Only one aromatic side chain, a tyrosine, lies in the patch where this antibody binds its target, on an edge strand that carries greasy and charged residues side by side. The target is a KaiB domain protein from bacteria, a family best known for its part in the cyanobacterial circadian clock. The binder is an antibody Fv, a heavy and a light variable domain. Every structure and outcome below is computed, not measured: a model generated the interfaces, and scoring them gave the predicted effects on binding.

Target sequence: MSNYLLRLYITGNSLNSQRAIANLLKLCREELNNKYQVEIIDVLEEPARAEREKILVTPTLIKQLPPPLQRIIGDLSNRENVICGLDLIDQ

Starting binder: VH: QVQLVQSGAEVKKTGSSVKVSCKASGYKSSRGAIHWVRQAPGQALEWMGHFEYDDSEPKYNDKFKGRVTLTVDRSMSTAYMELSSLRSEDTAMYYCKTRAFIFEYWGQGTMVTVSS VL: DIVMTQSPDSLAVSLGERATINCKSSQSLKRSDDGINDLTWYQQKPGQPPKLLIYWAFVLASGVPDRFSGSGSGTDFTLTISSLQAEDVAVYYCQNTHSSSRTFGQGTKVEIK

Backbone model:
């Protein structure tokens, strides 16, 4: 079984942040059967962390685990692009 | 870098009142709520109520309704919890906390000891 | 009011082994509009305020080690520590954050066996 660690970087409680969060949580519920973990990082509260991870725009979703590290930008509204872009094909 | 600093420990007699303060510092424009939670020695956490910044009125745990008054002084970034008609079972650690979007910060706690 | 019931009340686990804590609510904590479960997990060590671990049933709070995970939906929720460390000895609480009544479970004490 694969263990997914997903990190979503956002900027404050904007509409883009809210959409990205909603889309991510729905994806996790409906497409990833189990063994996933999610962390949400607000760059306004943790700017040094965002800088270390080279976050240039938000929202940005990073698949930290399993390797390799992959990322996708945007509000995650196109579910298939997110699944394919981050290689989230664990059944 | 938000800090919530609470007022110092209190020793009170049954039948009196206590007012605990919670001052927020170092925060930027928090929009959530200030919650108050207490914990009697060796017991579970107990939610007392909260004040939402978007609402004009606090919300209370029904267990405490009538004895608890929550107020906020926005100019001083300070929240207050007043508990009246103190009983010995009100002896507890009293915490304030914020809950804003995905953030949560806790005060250090205020011990209130109630004796006859 | 929504009643939150944890099980077990206490749990002894060997270092490096899996710890599992269950939490049941008397009513569903699932939002009708977006499906988010308003269930929060806290860790509390003696003499300290509670520390946020998990919110929305499974989202890790910032800086929480990935050995912690949350799962469940509706009325049944689980906190899992995949490999218990010495610093994980604490009391763990679930909390209903769905309604105006923000009740806590009675807590589960986790100890090293």
């Amino acid at each position: 079984m694969s263990n997914y660690l997903l990190r979503l970087y956002i900027t404050g409680n904007s509409l883009n942040s809210q959409r990205a969060i909603a889309n991510l949580l729905k994806l996790c519920r409906e497409e990833l059967n189990n063994k996933y973990q999610v962390e949400i990082i607000d760059v306004l509260e943790e700017p040094a962390r965002a800088e270390r991870e080279k976050i240039l725009v938000t929202p940005t979703l990073i698949k930290q685990l399993p390797p390799p590290l992959q990322r996708i930008i945007g509000d995650l509204s196109n579910r298939e692009n997110v699944i394919c872009g981050l290689d989230l094909i664990d059944q | 870098q938000v800090q919530l600093v609470q007022s110092g420990a209190e020793v009170k007699k049954t039948g009196s009142s206590v007012k605990v303060s919670c001052k927020a510092s170092g925060y930027k424009s928090s929009r959530g709520a200030i919650h108050w939670v207490r914990q009697a020695p060796g017991q579970a956490l107990e939610w007392m109520g909260h004040f939402e910044y978007d609402d004009s009125e606090p919300k209370y745990n029904d267990k405490f309704k009538g004895r608890v008054t929550l107020t906020v002084d926005r100019s001083m970034s300070t929240a207050y919890m007043e508990l009246s008609s103190l009983r010995s079972e009100d002896t507890a650690m009293y915490y304030c906390k914020t809950r804003a979007f995905i953030f949560e910060y806790w005060g250090q706690g205020t011990m209130v000891t109630v004796s006859s | 009011d929504i009643v939150m019931t944890q099980s077990p009340d206490s749990l002894a686990v060997s270092l490096g082994e899996r710890a599992t804590i269950n939490c049941k609510s008397s009513q569903s904590l699932k939002r009708s509009d977006d499906g988010i479960n308003d269930l929060t997990w806290y860790q509390q060590k003696p003499g300290q305020p509670p520390k946020l671990l998990i919110y929305w049933a499974f989202v890790l709070a910032s800086g929480v080690p990935d050995r912690f995970s949350g799962s469940g939906s509706g009325t049944d929720f689980t906190l899992t520590i995949s490999s218990l460390q010495a610093e994980d000895v604490a009391v763990y609480y679930c909390q209903n954050t769905h309604s105006s009544s923000r009740t806590f479970g009675q807590g589960t004490k986790v100890e090293i066996k």

Residues are counted sequentially along each chain as shown, not by an antibody numbering scheme. H: and L: mark the binder's heavy and light chains; residues without a prefix belong to the target.

That tyrosine is Tyr36. Its strand runs on through Gln37, Val38, Glu39 and Ile40, and a helix carrying Ile21, Leu25 and Arg29 lies alongside. In the starting model, heavy-chain CDR3 put H:Phe101 against Ile10, Asn13 and Ile21, H:Ile102 against Ile40, and H:Phe103 against Asp42 and Glu45. Light-chain CDR2 covered the strand and helix with L:Trp56, L:Phe58, L:Val59 and L:Leu60, while L:Ser62 hydrogen-bonded to Glu46 and Arg49. Each candidate below was built on the current lead, meaning the best design up to that point.

The first candidate combined H:I102D, L:Y55H and L:S62E. In silico, the triple variant's affinity fell far below that of the starting design. H:Ile102 had packed on Ile40, L:Tyr55 had only grazed the same residue, and L:Ser62 had hydrogen-bonded to Glu46 and Arg49; with the edits, the model found no interface it could trust. One likely contributor is charge, since L:S62E sets a negative side chain near Glu46. The starting design stayed in the lead.

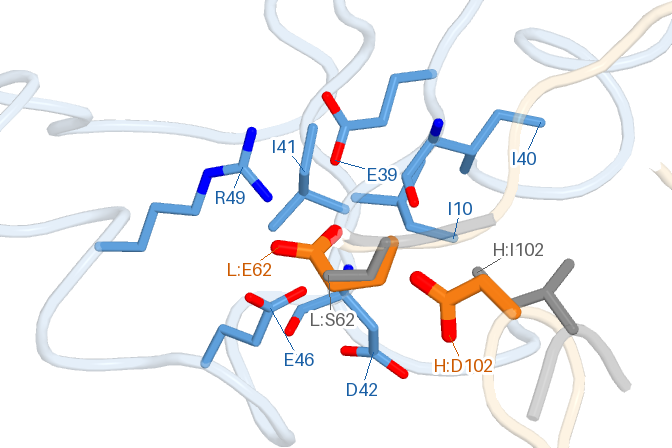
L:S62E and H:I102D laid onto the earlier pose, with old side chains in gray, new ones in orange and target residues, including Ile40, Asp42, Glu46 and Arg49, in blue. In every panel, a dashed line is a polar contact in that particular model; the description keeps to bonds found in a majority of the models.

Next came H:F101N with L:F58Y. Assuming the binder acquired both edits, the complex with the target was predicted to be far less stable. H:Phe101 had filled the space beside Ile10, Asn13 and Ile21, and L:Phe58 had covered Leu25, Cys28, Tyr36 and Val38. Neither set of contacts survived in a dependable model. Asparagine is smaller and more polar than phenylalanine, probably a poor match for the two isoleucines. The lead did not change.

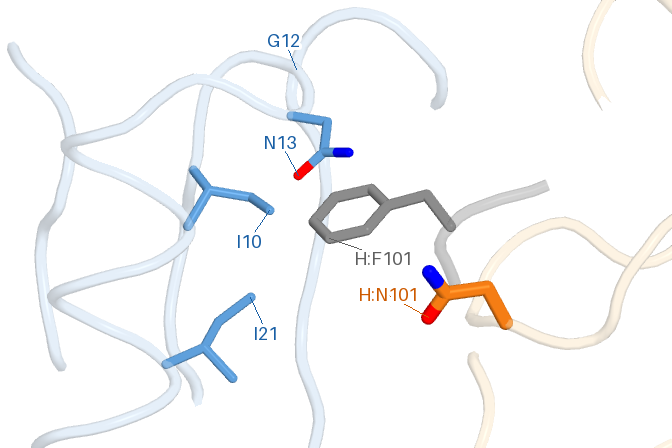
H:F101N laid onto the earlier pose, beside Ile10, Gly12, Asn13 and Ile21.

The third candidate carried H:F101Y and H:I102M, neighbors in heavy-chain CDR3. In terms of binding the target, the pair presumably made the binder far inferior to the current lead. The contacts at stake were those of H:Phe101 with Ile10, Asn13 and Ile21, and of H:Ile102 with Ile40; the new model gave no reliable placement for either residue. Tyrosine keeps the aromatic ring but adds a polar hydroxyl, which may be unwelcome among isoleucines. Methionine is still greasy, so lost greasiness cannot explain its part, if it had one. The starting design was kept.

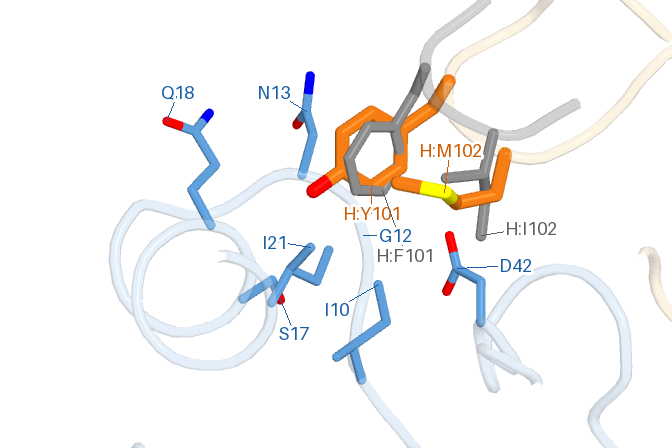
H:F101Y and H:I102M, with Ile10, Asn13, Ile21 and Asp42 among the target residues drawn.

Then L:D34L, in light-chain CDR1, was joined to L:S62G in CDR2. After these edits, the binder was predicted to show a large loss in affinity relative to the current lead. L:Asp34 had used its backbone to hydrogen-bond to Arg29, and L:Ser62 had bonded to Glu46 and Arg49. The edited complex had no trustworthy pose in which to look for either bond. Glycine has no hydroxyl, so it could not replace whatever the serine side chain supplied. The lead stood.

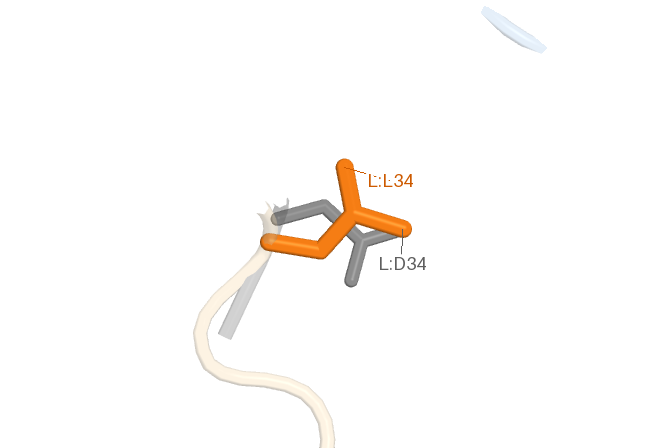
L:D34L laid onto the earlier pose, with no target residue close enough to be drawn.

H:F101R and L:S62N followed. The double variant's affinity probably sank far below that of the current lead. Again the exposed contacts were H:Phe101's packing on Ile10, Asn13 and Ile21 and L:Ser62's hydrogen bonds to Glu46 and Arg49, and again the model could not place the interface with confidence. A long, charged arginine is probably a bad substitute for an aromatic ring between isoleucines. What the asparagine contributed cannot be separated out. The starting design remained in front.

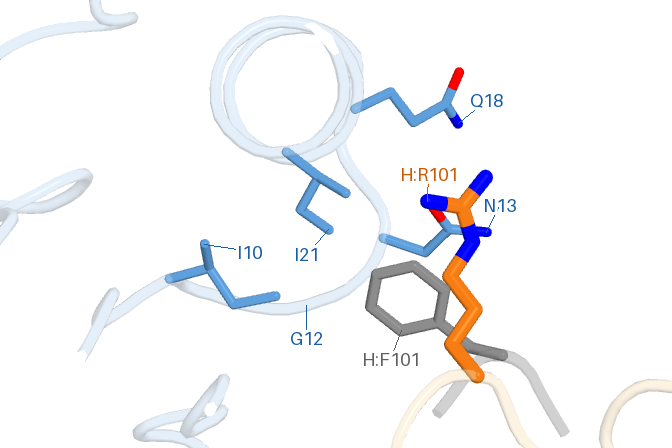
H:F101R laid onto the earlier pose, near Ile10, Asn13, Gln18 and Ile21.

Another candidate paired H:A33E in heavy-chain CDR1 with L:I36V in light-chain CDR1. In silico, the pair's affinity improved over the starting design. Residue H:33 had no steady target contact before or after. L:Ile36 had packed on Leu25, and the smaller valine only grazed it, while H:Phe101 gained packing on Gly12. These contacts do not clearly explain the gain, nor do they show which edit earned it. Both were carried forward, so the new lead had H:Glu33 and L:Val36.

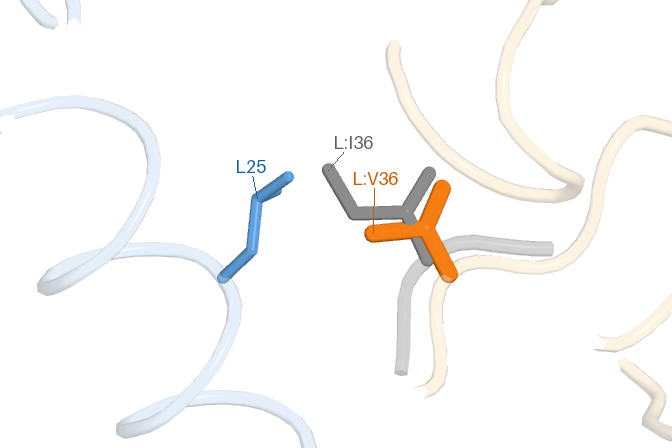
L:I36V beside Leu25 of the target.

Three light-chain CDR2 edits came next: L:W56A, L:F58Y and L:L60I. Assuming the binder acquired them all, its complex with the target was predicted to be much less stable. L:Trp56 had packed on Ile21 and Leu25, L:Phe58 on Leu25, Cys28, Tyr36 and Val38, and L:Leu60 had paired backbone to backbone with Val38. The model lost its grip on all of this. Replacing the large tryptophan with alanine probably left a hole beside Ile21 and Leu25, though the three edits cannot be told apart. None was kept.

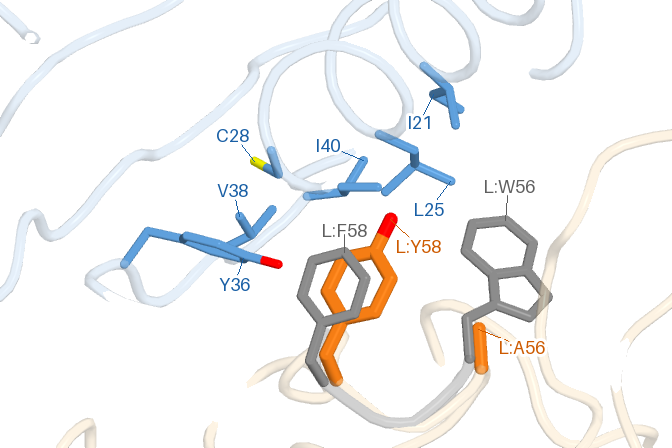
L:F58Y and L:W56A laid onto the earlier pose, with Ile21, Leu25, Tyr36, Val38 and Ile40 among the residues drawn.

H:E52N, in heavy-chain CDR2, was then tried with L:F58V. In terms of binding the target, the two edits presumably left the binder on par with the current lead. H:52 touched nothing steadily in either version. L:Val58 kept packing on Tyr36 but gave up Leu25, Cys28 and Val38; L:Trp56 also lost Leu25, and the backbone hydrogen bond from L:Gly63 to Glu39 disappeared. Valine is smaller than phenylalanine, which fits its shorter reach. Why so many lost contacts cost so little is not evident. The lead was unchanged.

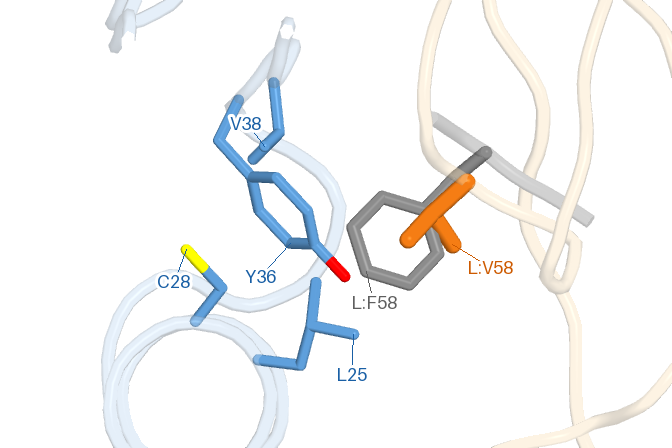
L:F58V beside Leu25, Cys28, Tyr36 and Val38.

L:Y55L and L:L60F made up the next candidate. After this change, the binder was predicted to show a large loss in affinity relative to the current lead. L:Tyr55 had only brushed Ile40, whereas L:Leu60 had paired through its backbone with Val38; neither could be placed reliably afterward. A backbone bond does not depend directly on side-chain chemistry, so the contacts alone leave the size of the drop unexplained. The previous lead was retained.

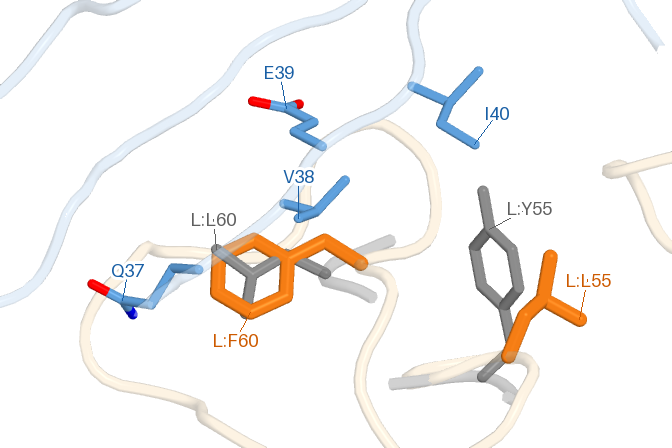
L:L60F and L:Y55L near Gln37, Val38, Glu39 and Ile40.

The next set joined L:D34N, L:V36I and L:F58V. The triple variant's affinity probably rose above that of the current lead. L:Asn34 kept the backbone hydrogen bond to Arg29, and L:Gly35 added another. L:Ile36, restored to its starting identity, packed on Leu25 again, perhaps because it is larger than valine. L:Val58 held only Tyr36, and the L:Gly63 bond to Glu39 was lost. L:Trp56 traded Leu25 for Ile40, while L:Val59 picked up Leu25. The gain belongs to the set, and all three edits joined H:Glu33 in the lead.

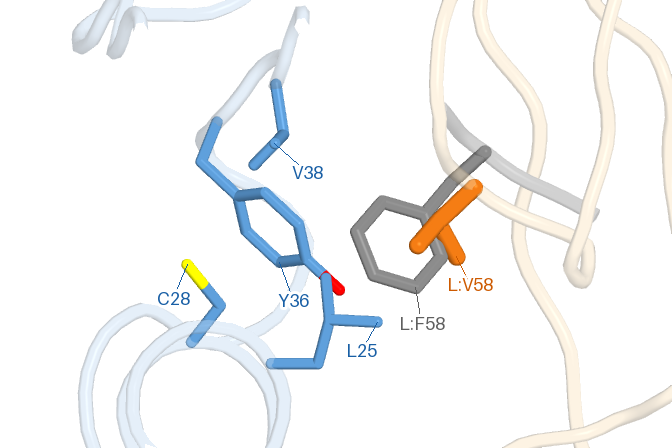
L:F58V beside Leu25, Cys28, Tyr36 and Val38.

H:F103N and L:V59W were tested together. In silico, the pair's affinity dropped far below that of the current lead. H:Phe103 had packed on Asp42 and Glu45, and L:Val59 on Leu25, Val38, Glu39 and Ile40; no dependable interface remained for either. Tryptophan is much larger than valine, so crowding at this well-filled position is a reasonable guess, but the asparagine may have hurt too. The lead held.

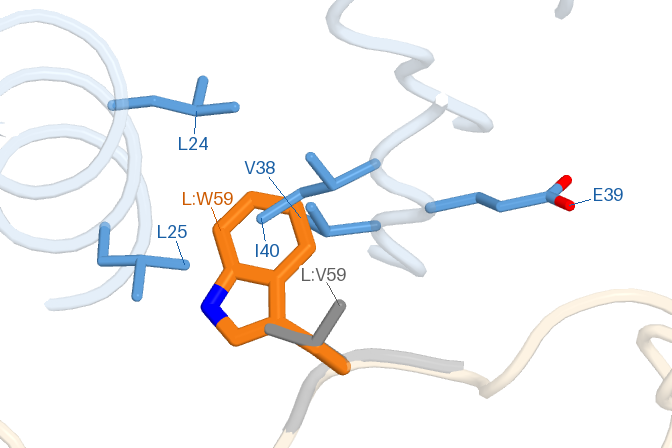
L:V59W laid onto the earlier pose, among Leu24, Leu25, Val38, Glu39 and Ile40.

A different edit at the same heavy-chain position, H:F103I, came with L:H98F in light-chain CDR3. Assuming the binder acquired both, the complex was predicted to be about as stable as before. H:Ile103 still packed on Glu45 but let go of Asp42, and L:98 had no steady target contact in either form. Isoleucine is still greasy and fairly bulky, which may be enough here. Neither edit was adopted.

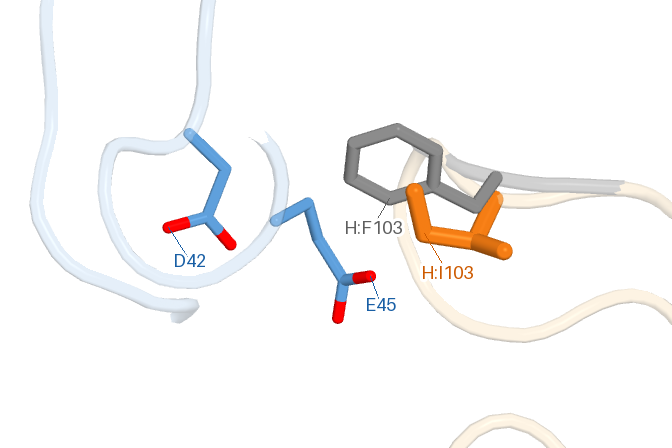
H:F103I beside Asp42 and Glu45.

Three heavy-chain edits were then combined: H:K28S and H:R31K in CDR1, and H:A100Y in CDR3. In terms of binding the target, they presumably left the binder about level with the current lead. H:Lys28 had packed on Glu45 and formed a salt bridge with it; the short, uncharged serine reached nothing. H:31 had no steady contact in either form, H:Tyr100 just grazed Asn13, and H:Phe101 lost Gly12. Losing the salt bridge would be expected to cost something, so the contacts do not account for the tie. The lead stayed put.

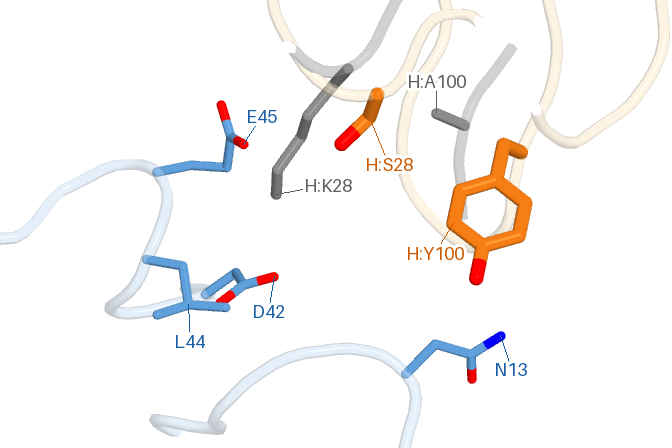
H:K28S and H:A100Y, with Asn13, Asp42, Leu44 and Glu45 drawn.

L:L60Y and L:S62E formed the next pair. After these edits, the binder was predicted to show a large loss in affinity relative to the current lead. L:Leu60 had packed on Gln37 and paired backbone to backbone with Val38, and L:Ser62 had by now kept only its hydrogen bond to Glu46. The model offered no credible version of either. Glutamate facing Glu46 probably meant repulsion between like charges, though the tyrosine's share is unknown. The lead was kept.

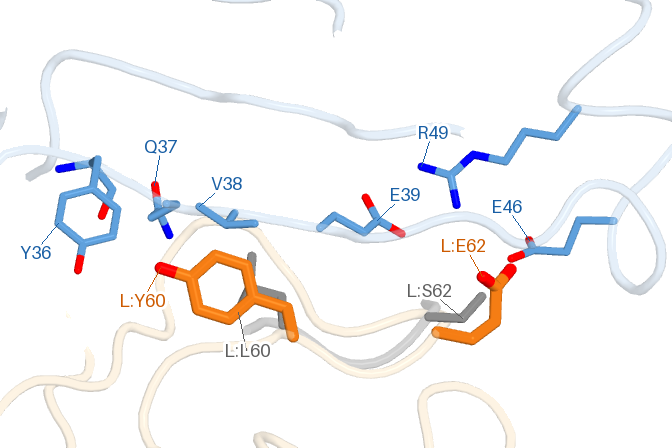
L:L60Y and L:S62E laid onto the earlier pose, near Gln37, Val38, Glu46 and Arg49.

H:K28S returned, this time with L:K30A in light-chain CDR1. The pair's affinity probably rose above that of the current lead. H:Lys28 once more gave up its packing and salt bridge with Glu45, and L:30 had no steady target contact as lysine or as alanine. Nothing in the contacts explains the gain, and the two edits cannot be credited separately. Both entered the lead.

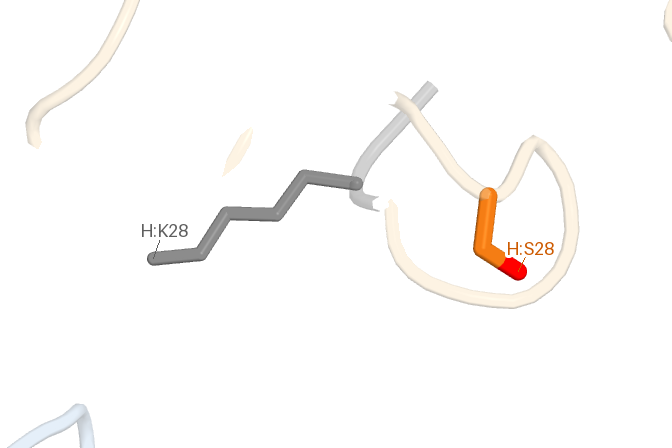
H:K28S, with the old binder laid onto the new pose and no target residue close enough to be drawn.

L:Y55W and L:W56F swapped aromatic for aromatic. In silico, the pair's affinity fell far below that of the current lead. L:Trp55 packed on Ile40, where tyrosine had only grazed it. L:Phe56 kept Ile21 but exchanged Ile40 for Leu25. Phenylalanine is smaller than tryptophan, which may matter, yet the contacts look too similar to explain so large a drop. The lead was unaltered.

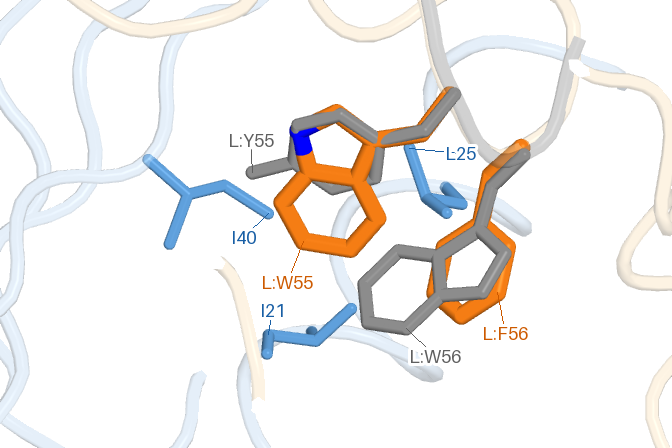
L:W56F and L:Y55W beside Ile21, Leu25 and Ile40.

H:I102R and L:G35R were also tried as a pair. Assuming the binder acquired both, the complex was predicted to be far less stable. H:Ile102 had packed on Ile40, and L:Gly35 had hydrogen-bonded through its backbone to Arg29; no reliable pose kept either. A second arginine near Arg29 probably brought repulsion, but H:I102R may have done as much harm. Neither edit was accepted.

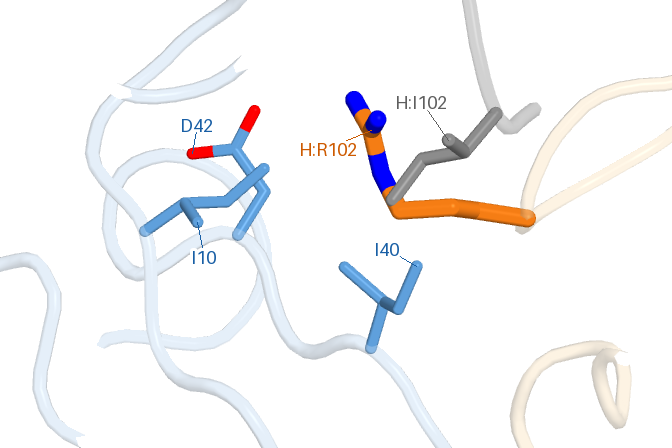
H:I102R laid onto the earlier pose, near Ile10, Ile40 and Asp42.

The overall best was therefore the design carrying H:K28S, H:A33E, L:K30A, L:D34N and L:F58V, predicted to bind far better than the start. Whether it really binds is unknown.

Final binder: VH: QVQLVQSGAEVKKTGSSVKVSCKASGYSSSRGEIHWVRQAPGQALEWMGHFEYDDSEPKYNDKFKGRVTLTVDRSMSTAYMELSSLRSEDTAMYYCKTRAFIFEYWGQGTMVTVSS VL: DIVMTQSPDSLAVSLGERATINCKSSQSLARSDNGINDLTWYQQKPGQPPKLLIYWAVVLASGVPDRFSGSGSGTDFTLTISSLQAEDVAVYYCQNTHSSSRTFGQGTKVEIK

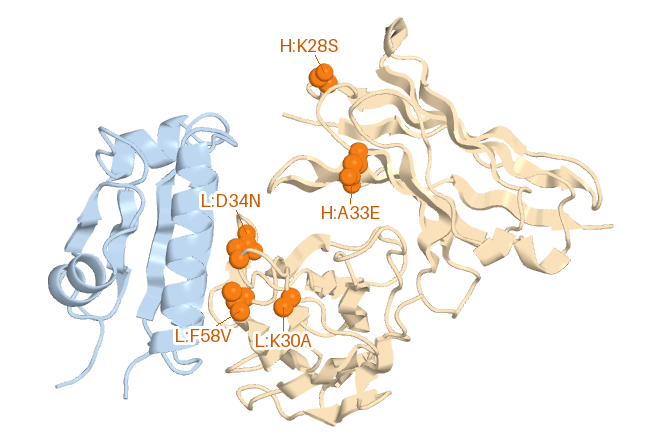
The whole final complex, with the target in pale blue, the binder in pale orange and the side chains that differ from the start as orange spheres.

What does this target want from a binder? The predictions favor a greasy heavy-chain CDR3 tip. H:Phe101 sits by Ile10 and Ile21, and asparagine, tyrosine and arginine there all belonged to heavily losing sets. H:Ile102 meets Ile40, and aspartate, methionine and arginine fared no better. H:103 looks more forgiving: isoleucine held level, while asparagine appeared in a large loss.

On the light chain, the predictions favor keeping L:Trp56 against the isoleucines, L:Val59 compact, and L:Leu60 where its backbone pairs with Val38. L:58 can shrink to valine and still meet Tyr36, whereas tyrosine appeared only in losing sets. L:Ser62 suits Glu46; glutamate, the riskiest choice on charge grounds, failed in both its sets, and glycine and asparagine in theirs. Near Arg29, asparagine at L:34 and glycine at L:35 kept their backbone bonds, and adding an arginine there is best avoided.

All of these edits were tested in company, so each lesson about a single position is a lean, not a proof. The gains that came with H:Glu33, H:Ser28 and L:Ala30 are a reminder that useful edits may lie where the contacts show no reason for them.